Researcher: How does an antibody grip a surface of exposed backbone, small polar side chains and mixed charges, with only scattered hydrophobic groups? That is the problem at this site on a ferrous iron transporter FeoA-like domain-containing protein from Acidobacteriota.

Target: MKLSDMPAGSSGTVTSVDDSSRVGRRLSELGVVPGVRVSVIKHAPFGDPVEVRLLRYNLALRKEEAAVVEIDPASTNGRG

Starting antibody Fv: VH: EVQLVESGGGLVQPGGSLRLSCAASGFTPKYYWMHWVRQAPGKGLEWVASILVPVGITSYADSVKGRFTISADTSKNTAYLQMNSLRAEDTAVYYCARNGKKLRYYWGQGTLVTVSS VL: DIQMTQSPSSLSASVGDRVTITCRASQSDYQRMAWYQQKPGKAPKLLIYSTSRLDSGVPSRFSGSRSGTDFTLTISSLQPEDFATYYCQQNDGLILTFGQGTKVEIK

In silico complex, binder last:
């Protein structure tokens, strides 16, 4: 699941970030890396930007930026 | 193939200091978690400290805050645990653990720290 | 802080038995559990990560599942090499939390 598709109030763990892109590398420098828990605080009207909380601070991400982040969502125990 | 090798364990008196090293090889991720986990004789696993490399974000168990410092030297592919003000209850095998791809964690063989007069 | 209660603390079983070990997490929204096997004098070996995913090379008799805050490791048919201590572990990126362990012994 991509971070851009997560509903407000949900959380999950980052599993991958596309660090071949400039956006992905910048997010990694801000601590958006595999293993970090991320919480979605809110989506602005029309779904952009997305405000997230990780580590000890908040980030505002464009929807396209959040789309480079893969998440394992907290609400599911995937059966495979 | 990936490998982690801990070193620096030994016998030390209470109040003393030791520095543990965890040398890594064969890993590809540029951003990764490194952890120290300890196990006292006959006891379970206890997390000690973590660092996000190379960003430098750290976290410590309450039992070691103010006494232990985790650090990393990316040019040497090595993490460290500086242990000060050691106590008898710090006696344990210390393991380092580091994620590879897909958050698959690898563990070293451990290094024994004995704190005794 | 995430607290976990692992049960049972020990069990006795025979080769071929189905073995079930449970970890209960203190928070209902936590989603990732890892399971480790440890034999005396050895480092912990990863069996399962992300609650239900087998690590490479781990036999398919091992499985993980979740129901609410209860996470379960199951060994469908216990083998001689499976007598060991098992730990559950959660991770939020900064903090690791381990269960107290379950010793699986020969009956």
């Amino acid at each position: 699941m991509k971070l851009s598709d997560m509903p407000a109030g949900s959380s999950g763990t980052v599993t991958s970030v596309d660090d071949s892109s400039r956006v992905g590398r910048r997010l990694s420098e801000l601590g958006v890396v595999p293993g970090v828990r991320v919480s979605v605080i809110k989506h602005a009207p029309f779904g952009d930007p997305v405000e997230v909380r990780l580590l000890r601070y908040n980030l505002a991400l464009r929807k396209e930026e959040a789309a480079v982040v893969e998440i394992d969502p907290a609400s599911t125990n995937g059966r495979g | 193939e990936v490998q982690l090798v801990e070193s620096g364990g030994g016998l030390v008196q209470p109040g003393g200091s030791l520095r543990l090293s965890c040398a890594a090889s064969g890993f590809t991720p540029k951003y990764y978690w490194m952890h120290w986990v300890r196990q006292a004789p006959g006891k379970g696993l206890e997390w000690v400290a973590s660092i996000l490399v190379p960003v430098g974000i750290t976290s410590y168990a309450d039992s070691v805050k103010g006494r232990f410092t985790i650090s990393a030297d990316t040019s040497k592919n090595t993490a460290y645990l500086q242990m000060n003000s050691l106590r008898a209850e710090d006696t344990a095998v210390y393991y380092c653990a580091r994620n590879g791809k897909k958050l698959r964690y690898y563990w070293g063989q451990g290094t024994l720290v004995t704190v005794s007069s | 802080d995430i607290q976990m209660t692992q049960s049972p603390s020990s069990l006795s079983a025979s080769v071929g038995d189905r073995v079930t070990i449970t970890c209960r997490a203190s928070q209902s929204d936590y989603q990732r559990m890892a399971w480790y096997q440890q034999k005396p004098g050895k480092a912990p070996k990863l069996l399962i990560y992300s609650t239900s995913r087998l690590d490479s090379g781990v036999p398919s008799r091992f499985s993980g599942s979740r129901s609410g805050t209860d996470f379960t490791l199951t060994i469908s048919s216990l083998q001689p090499e499976d007598f060991a201590t098992y730990y559950c572990q959660q991770n939020d990126g900064l903090i690791l939390t381990f269960g107290q362990g379950t010793k699986v012994e020969i009956k």

Modeller: Every structure and outcome here is a computed prediction, with nothing measured in a laboratory. Numbering runs sequentially along each chain. Antibody residues are marked heavy-chain or light-chain; all other numbered residues are the target's.

Researcher: Heavy-chain Tyr31 rests against the target's Ser28, Glu29 and Val33. Light-chain Asp29 pairs with Arg37, and light-chain Gln31 hydrogen-bonds to Asp72's backbone. What does heavy-chain Tyr31 to Asn, with light-chain Asp29 to Glu and Gln31 to Gly, do to affinity?

Modeller: It sharply reduces predicted affinity, leaving no reliable pose. Losing the aromatic ring may contribute, though the changes aren't separated.

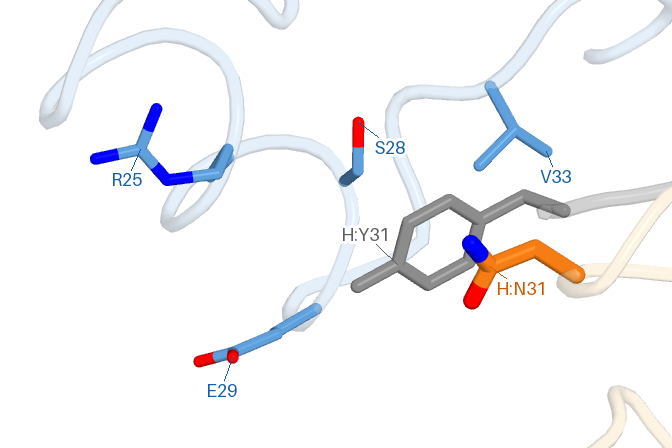
Heavy-chain Tyr31 to Asn, old side chain gray and new orange, with target Ser28, Glu29 and Val33 in blue. Dashes in these pictures mark polar contacts in a single prediction; only those that persist from model to model count as bonds in the text.

Researcher: Heavy-chain Leu52 touches Val33, heavy-chain Leu103 meets Pro34 and Gly35, and light-chain Ser52 has no steady partner. Is heavy-chain Leu52 to Phe and Leu103 to Val, with light-chain Ser52 to Asp, an upgrade or a downgrade?

Modeller: A large predicted downgrade, with uncertain placement. Either leucine replacement might spoil the fit despite staying hydrophobic.

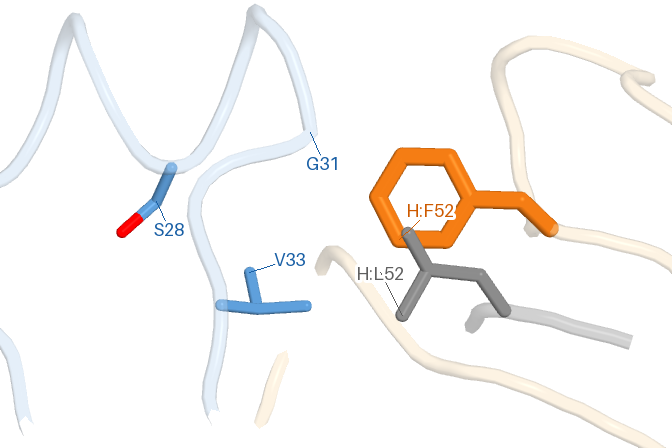
Heavy-chain Leu52 to Phe beside target Ser28, Gly31 and Val33.

Researcher: Combine heavy-chain Leu52 to Phe with light-chain Arg32 to Lys and Ser52 to Arg. The original arginine touches Thr13 and pairs with Asp72. This design and the parent sequence bind about equally: true or false?

Modeller: False; modelled binding is far worse, again without a dependable pose. The recurring phenylalanine may be too bulky, but it never appears alone.

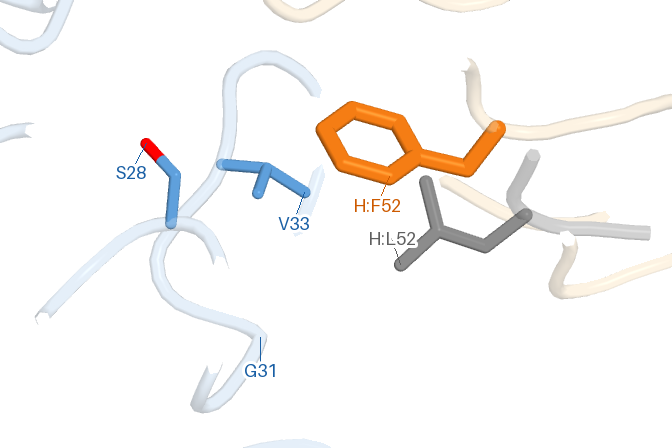
Heavy-chain Leu52 to Phe near target Ser28, Gly31 and Val33.

Researcher: Heavy-chain Trp33 hydrogen-bonds to Pro34's backbone and touches Val36, while heavy-chain Lys102 has no lasting contact. Any penalty from heavy-chain Trp33 to Ile and Lys102 to Tyr, plus light-chain Asp29 to Glu beside Arg37?

Modeller: None; it's a large predicted bonus, and this becomes the parent sequence. The pose shifts. The isoleucine meets Val33 and Gly35, and the glutamate makes a backbone hydrogen bond with Ser75. The tyrosine lies against Thr15 and Ser16, pairs backbones with Thr15 and hydrogen-bonds to Glu70. Anchoring an idle loop position to that strand plausibly helps, though credit belongs to the set.

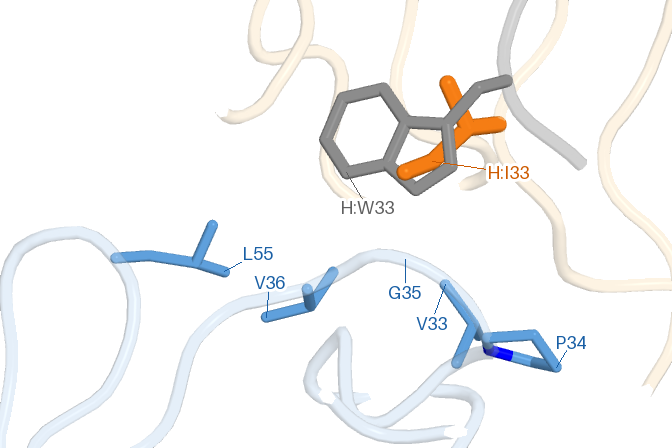
Heavy-chain Trp33 to Ile beside target Val33, Pro34, Gly35 and Val36.

Researcher: Now heavy-chain Pro29 grazes Asp19, heavy-chain Lys30 holds nothing steadily, and light-chain Gly93 brushes Gly35 and Arg37. How does affinity respond to heavy-chain Pro29 to Glu and Lys30 to Arg, with light-chain Gly93 to Asp?

Modeller: Predicted affinity rises, and all three join the parent sequence. The arginine's backbone hydrogen-bonds to Asp19, which the glutamate only grazes. The aspartate hydrogen-bonds to Arg37's backbone and touches Leu55. These bonds may outweigh some packing lost elsewhere.

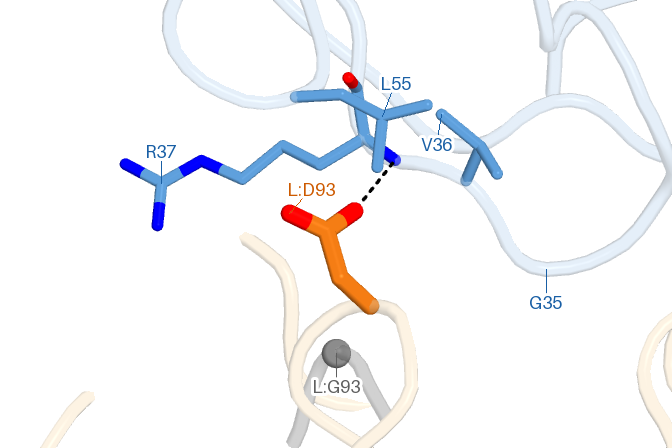
Light-chain Gly93 to Asp beside target Gly35, Arg37 and Leu55.

Researcher: Light-chain Tyr30 hydrogen-bonds to Ser11 and covers Gly12, Arg37 and Ala74. Light-chain Arg32 pairs with Asp72, and light-chain Asn91 bonds to Gly35's backbone. Upgrade or downgrade for light-chain Tyr30 to Phe, Arg32 to Leu and Asn91 to His?

Modeller: Neither; a sideways move in the prediction, so the parent sequence stays. The phenylalanine skims Arg37 and Ala74, the leucine meets Asp72, and the histidine meets Gly35. The lost polar bonds may offer little advantage over bonds to water.

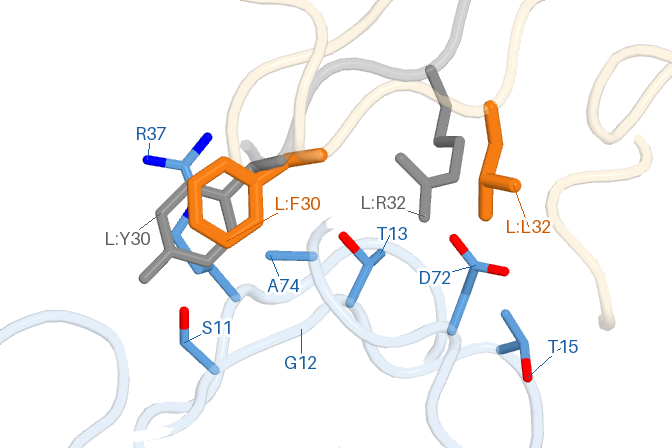
Light-chain Tyr30 to Phe and Arg32 to Leu near target Ser11, Arg37 and Asp72.

Researcher: Take light-chain Tyr30 to Phe and Asn91 to His with heavy-chain Val53 to Ala, a position lacking steady contact. Is it true that binding stays about equal?

Modeller: True, as modelled. The phenylalanine keeps the tyrosine's packing, the histidine bonds to Gly35's backbone, and the alanine stays uninvolved. The tyrosine hydroxyl looks dispensable.

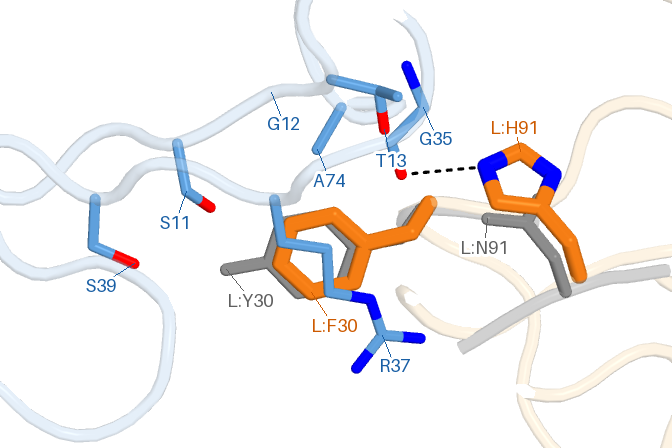
Light-chain Tyr30 to Phe and Asn91 to His near target Ser11, Gly35 and Arg37.

Researcher: Heavy-chain Tyr32 brushes Val33, and light-chain Ser50 brushes Asp72, the partner of light-chain Arg32. Is there a cost to heavy-chain Tyr32 to His, with light-chain Arg32 to Met and Ser50 to Asp?

Modeller: None is predicted, and no bonus either. The histidine still grazes Val33, while the methionine lies across Thr13, Thr15 and Asp72. Its packing may offset both the lost salt bridge and the new negative charge beside Asp72.

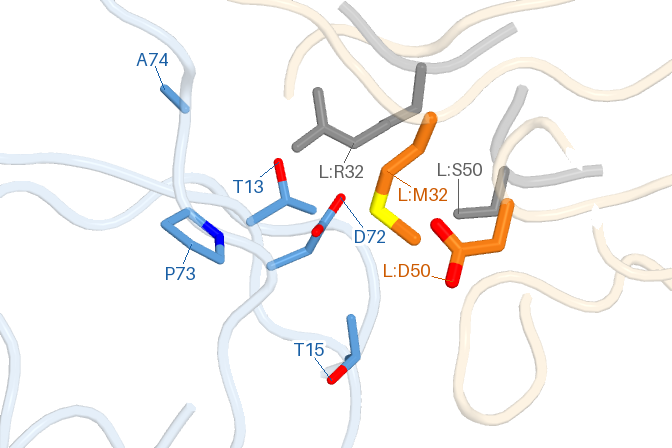
Light-chain Arg32 to Met and Ser50 to Asp near target Thr13, Thr15 and Asp72.

Researcher: Heavy-chain Glu29 grazes Asp19, heavy-chain Ile33 meets Val33, and light-chain Tyr30 covers the Ser11 patch. What happens to affinity with heavy-chain Glu29 to Ile and Ile33 to Thr, plus light-chain Tyr30 to Lys?

Modeller: Computed affinity stays about level. The pose shifts, and the new residues touch the target faintly at most. Fresh packing by heavy-chain Leu52 and Pro54 may compensate.

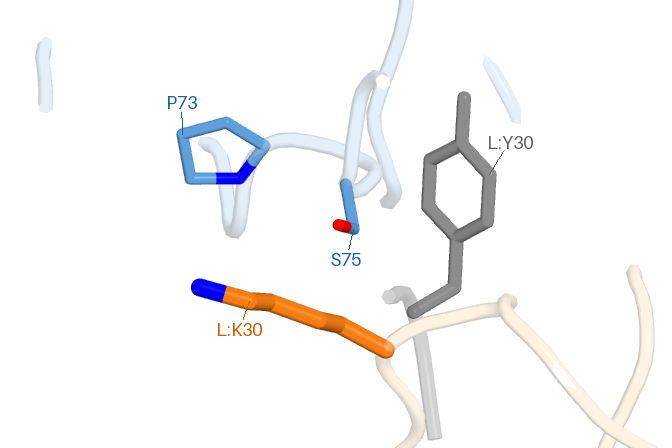
Light-chain Tyr30 to Lys near target Pro73 and Ser75, with the old binder overlaid on the new pose.

Researcher: Heavy-chain Tyr31 lies against Asp19, Arg25 and Ser28 and hydrogen-bonds to target Glu29. Heavy-chain Gly100 skims Pro34, and light-chain Asp93 contacts Arg37 and Leu55. Is heavy-chain Tyr31 to Lys and Gly100 to Glu, with light-chain Asp93 to Ser, a step up or down?

Modeller: A long step down in predicted binding. The lysine forms a salt bridge with Asp19, the serine keeps the Arg37 bond, and the glutamate finds no steady partner. However, the pose moves and heavy-chain Tyr102 loses its backbone pairing with Thr15. The new bridge probably cannot repay that and the missing ring.

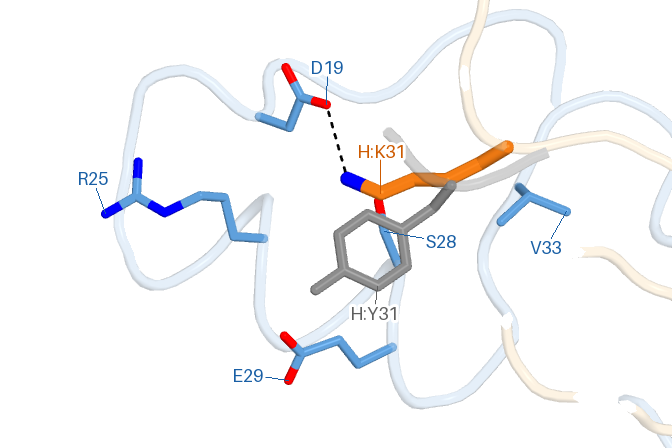
Heavy-chain Tyr31 to Lys near target Asp19, Arg25, Ser28 and Glu29.

Researcher: Consider heavy-chain Glu29 to Asp and Ile57 to Arg, with light-chain Asp92 to Tyr. The old residues lightly touch Asp19, Leu55 and Arg37, respectively. Binding roughly matches the parent sequence: true or false?

Modeller: True, by prediction. The arginine bonds to Leu55's backbone and the tyrosine leans on Arg37. But the arginine also nears Arg56, and the aspartate nears Asp19, so repulsion may cancel the gains.

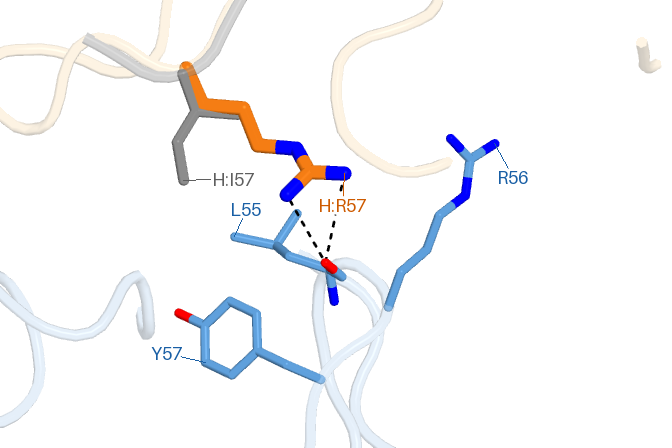
Heavy-chain Ile57 to Arg beside target Leu55, Arg56 and Tyr57.

Researcher: Heavy-chain Arg30 and light-chain Glu29 bond through their backbones to Asp19 and Ser75, respectively, and light-chain Leu94 brushes Leu55. Any penalty from heavy-chain Arg30 to Val, with light-chain Glu29 to Lys and Leu94 to Met?

Modeller: Yes, a predicted penalty. Neither the valine nor the methionine holds a contact. The lysine keeps the Ser75 bond but sits near positive Arg37. That repulsion and the lost Asp19 bond are plausible causes.

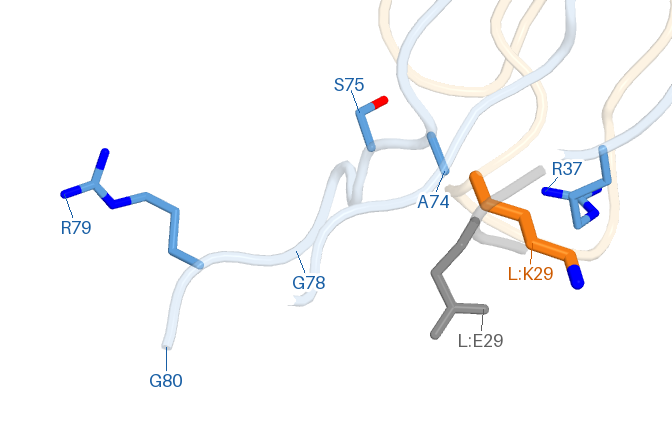
Light-chain Glu29 to Lys near target Arg37, Ala74 and Ser75.

Researcher: Heavy-chain Gly100 and Lys101 both skim Pro34, the lysine also grazing Thr15 through Val17. What do heavy-chain Gly100 to Leu and Lys101 to Leu do to affinity, alongside light-chain Tyr30 to Glu at the Ser11 patch?

Modeller: They greatly reduce expected affinity. The glutamate pairs with Arg37, but neither leucine engages, the pose shifts, and hydrogen bonds to target Glu29 and Pro34 disappear. Both designs replacing this glycine fare badly, so the loop may need its flexibility or small size.

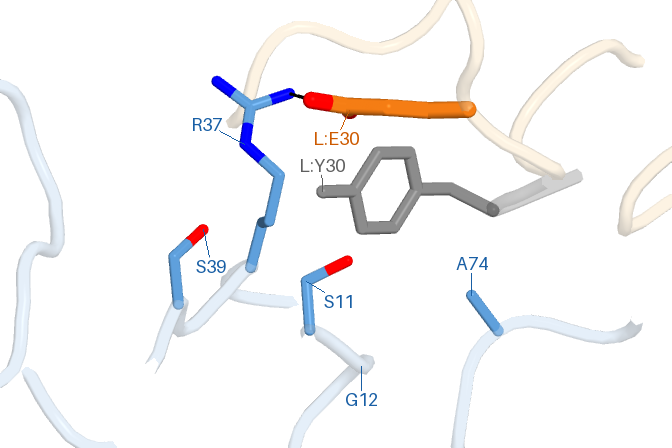
Light-chain Tyr30 to Glu near target Ser11, Arg37 and Ala74.

Researcher: Light-chain Ser28 grazes Gly78, light-chain Asp93 bonds to Arg37's backbone, and light-chain Leu94 skims Leu55. Do light-chain Ser28 to Gly, Asp93 to Leu and Leu94 to Ile make an upgrade or a downgrade?

Modeller: A severe computed downgrade, without a trustworthy pose to explain it. Leucine's side chain cannot make the aspartate's hydrogen bond, which might contribute.

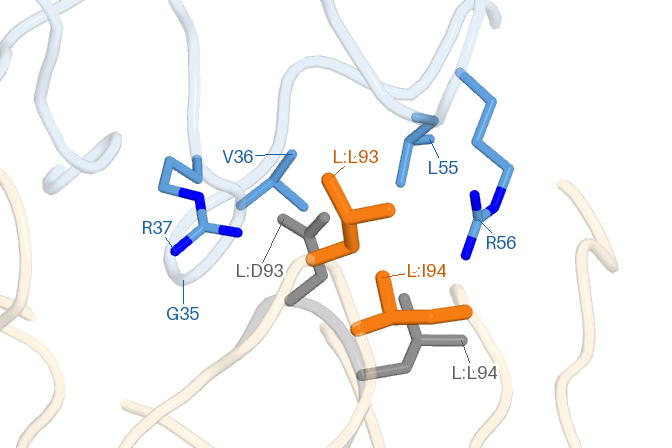
Light-chain Asp93 to Leu and Leu94 to Ile near target Arg37 and Leu55.

Researcher: Combine heavy-chain Lys101 to Met with light-chain Ser28 to Gly and Tyr30 to Leu. Of the old residues, only the tyrosine makes firm contact, around Ser11 and Arg37. Binding is about unchanged: true or false?

Modeller: True, in the prediction. The methionine meets Ser16, the glycine has no steady partner, and the leucine just reaches Ala74. Light-chain Glu29 takes up Ser11 and Arg37, perhaps covering for the ring.

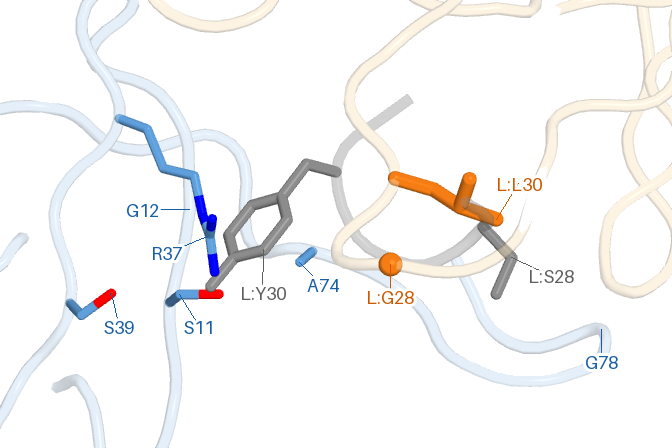
Light-chain Tyr30 to Leu and Ser28 to Gly near target Ser11, Arg37, Ala74 and Gly78.

Researcher: Heavy-chain Ile33 touches Val33, heavy-chain Leu103 lies loosely by Thr15 and Gly35, and light-chain Tyr30 bonds to Ser11. Does binding suffer from heavy-chain Ile33 to Thr and Leu103 to Val, with light-chain Tyr30 to Phe?

Modeller: Yes, the predicted penalty is large. The threonine grazes Val33 and the phenylalanine meets Arg37. The valine presses against Thr15, Pro34 and Gly35, while heavy-chain Tyr102 loses its packing against Thr15 and Ser16. The other two changes appear in neutral designs, whereas valine accompanies two large losses, so its branching near the backbone may disturb the loop.

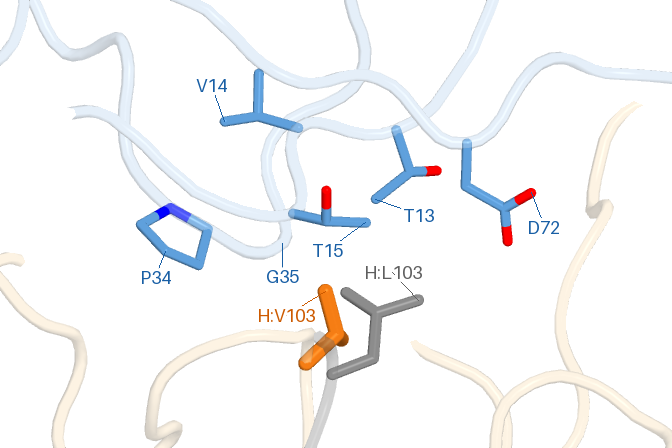
Heavy-chain Leu103 to Val near target Thr15, Pro34 and Gly35.

Researcher: Which design comes out best overall?

Modeller: The one carrying heavy-chain Pro29 to Glu, Lys30 to Arg, Trp33 to Ile and Lys102 to Tyr, with light-chain Asp29 to Glu and Gly93 to Asp. It is predicted to bind far better than the start, with a confidently modelled interface.

Its sequence: VH: EVQLVESGGGLVQPGGSLRLSCAASGFTERYYIMHWVRQAPGKGLEWVASILVPVGITSYADSVKGRFTISADTSKNTAYLQMNSLRAEDTAVYYCARNGKYLRYYWGQGTLVTVSS VL: DIQMTQSPSSLSASVGDRVTITCRASQSEYQRMAWYQQKPGKAPKLLIYSTSRLDSGVPSRFSGSRSGTDFTLTISSLQPEDFATYYCQQNDDLILTFGQGTKVEIK

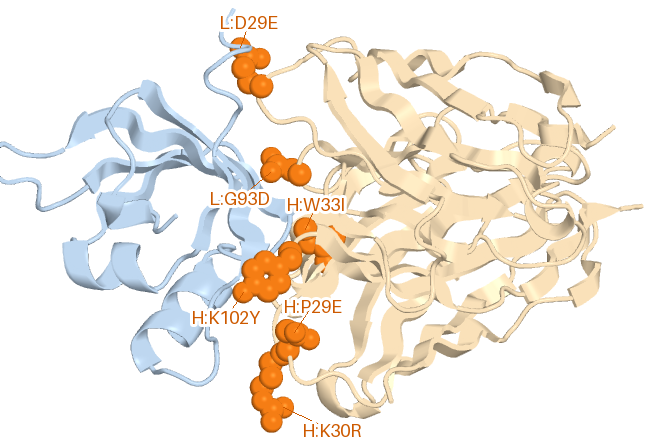
The whole final complex, target pale blue and binder pale orange, with side chains that differ from the start as orange spheres.

Researcher: What does this target want from a binder?

Modeller: The predictions favor aromatic packing combined with hydrogen bonds to exposed backbone, although grouped changes make each preference an inference. Heavy-chain Tyr31 covers the helix around target Glu29, and heavy-chain Tyr102 follows the Thr15 strand. Medium aliphatic side chains, heavy-chain Ile33 and Leu52, suit target Val33. Small polar ones, heavy-chain Asn99 and light-chain Asn91 and Asp93, reach the target backbone at Pro34, Gly35 and Arg37. Light-chain Tyr30 and Arg32 tolerate several replacements despite their contacts.

The predictions also favor keeping heavy-chain Gly100 and Leu103, and avoiding phenylalanine at heavy-chain position 52, lysine at light-chain position 29 and leucine at light-chain position 93. A new salt bridge appears to be a poor trade for disturbing either heavy-chain tyrosine anchor.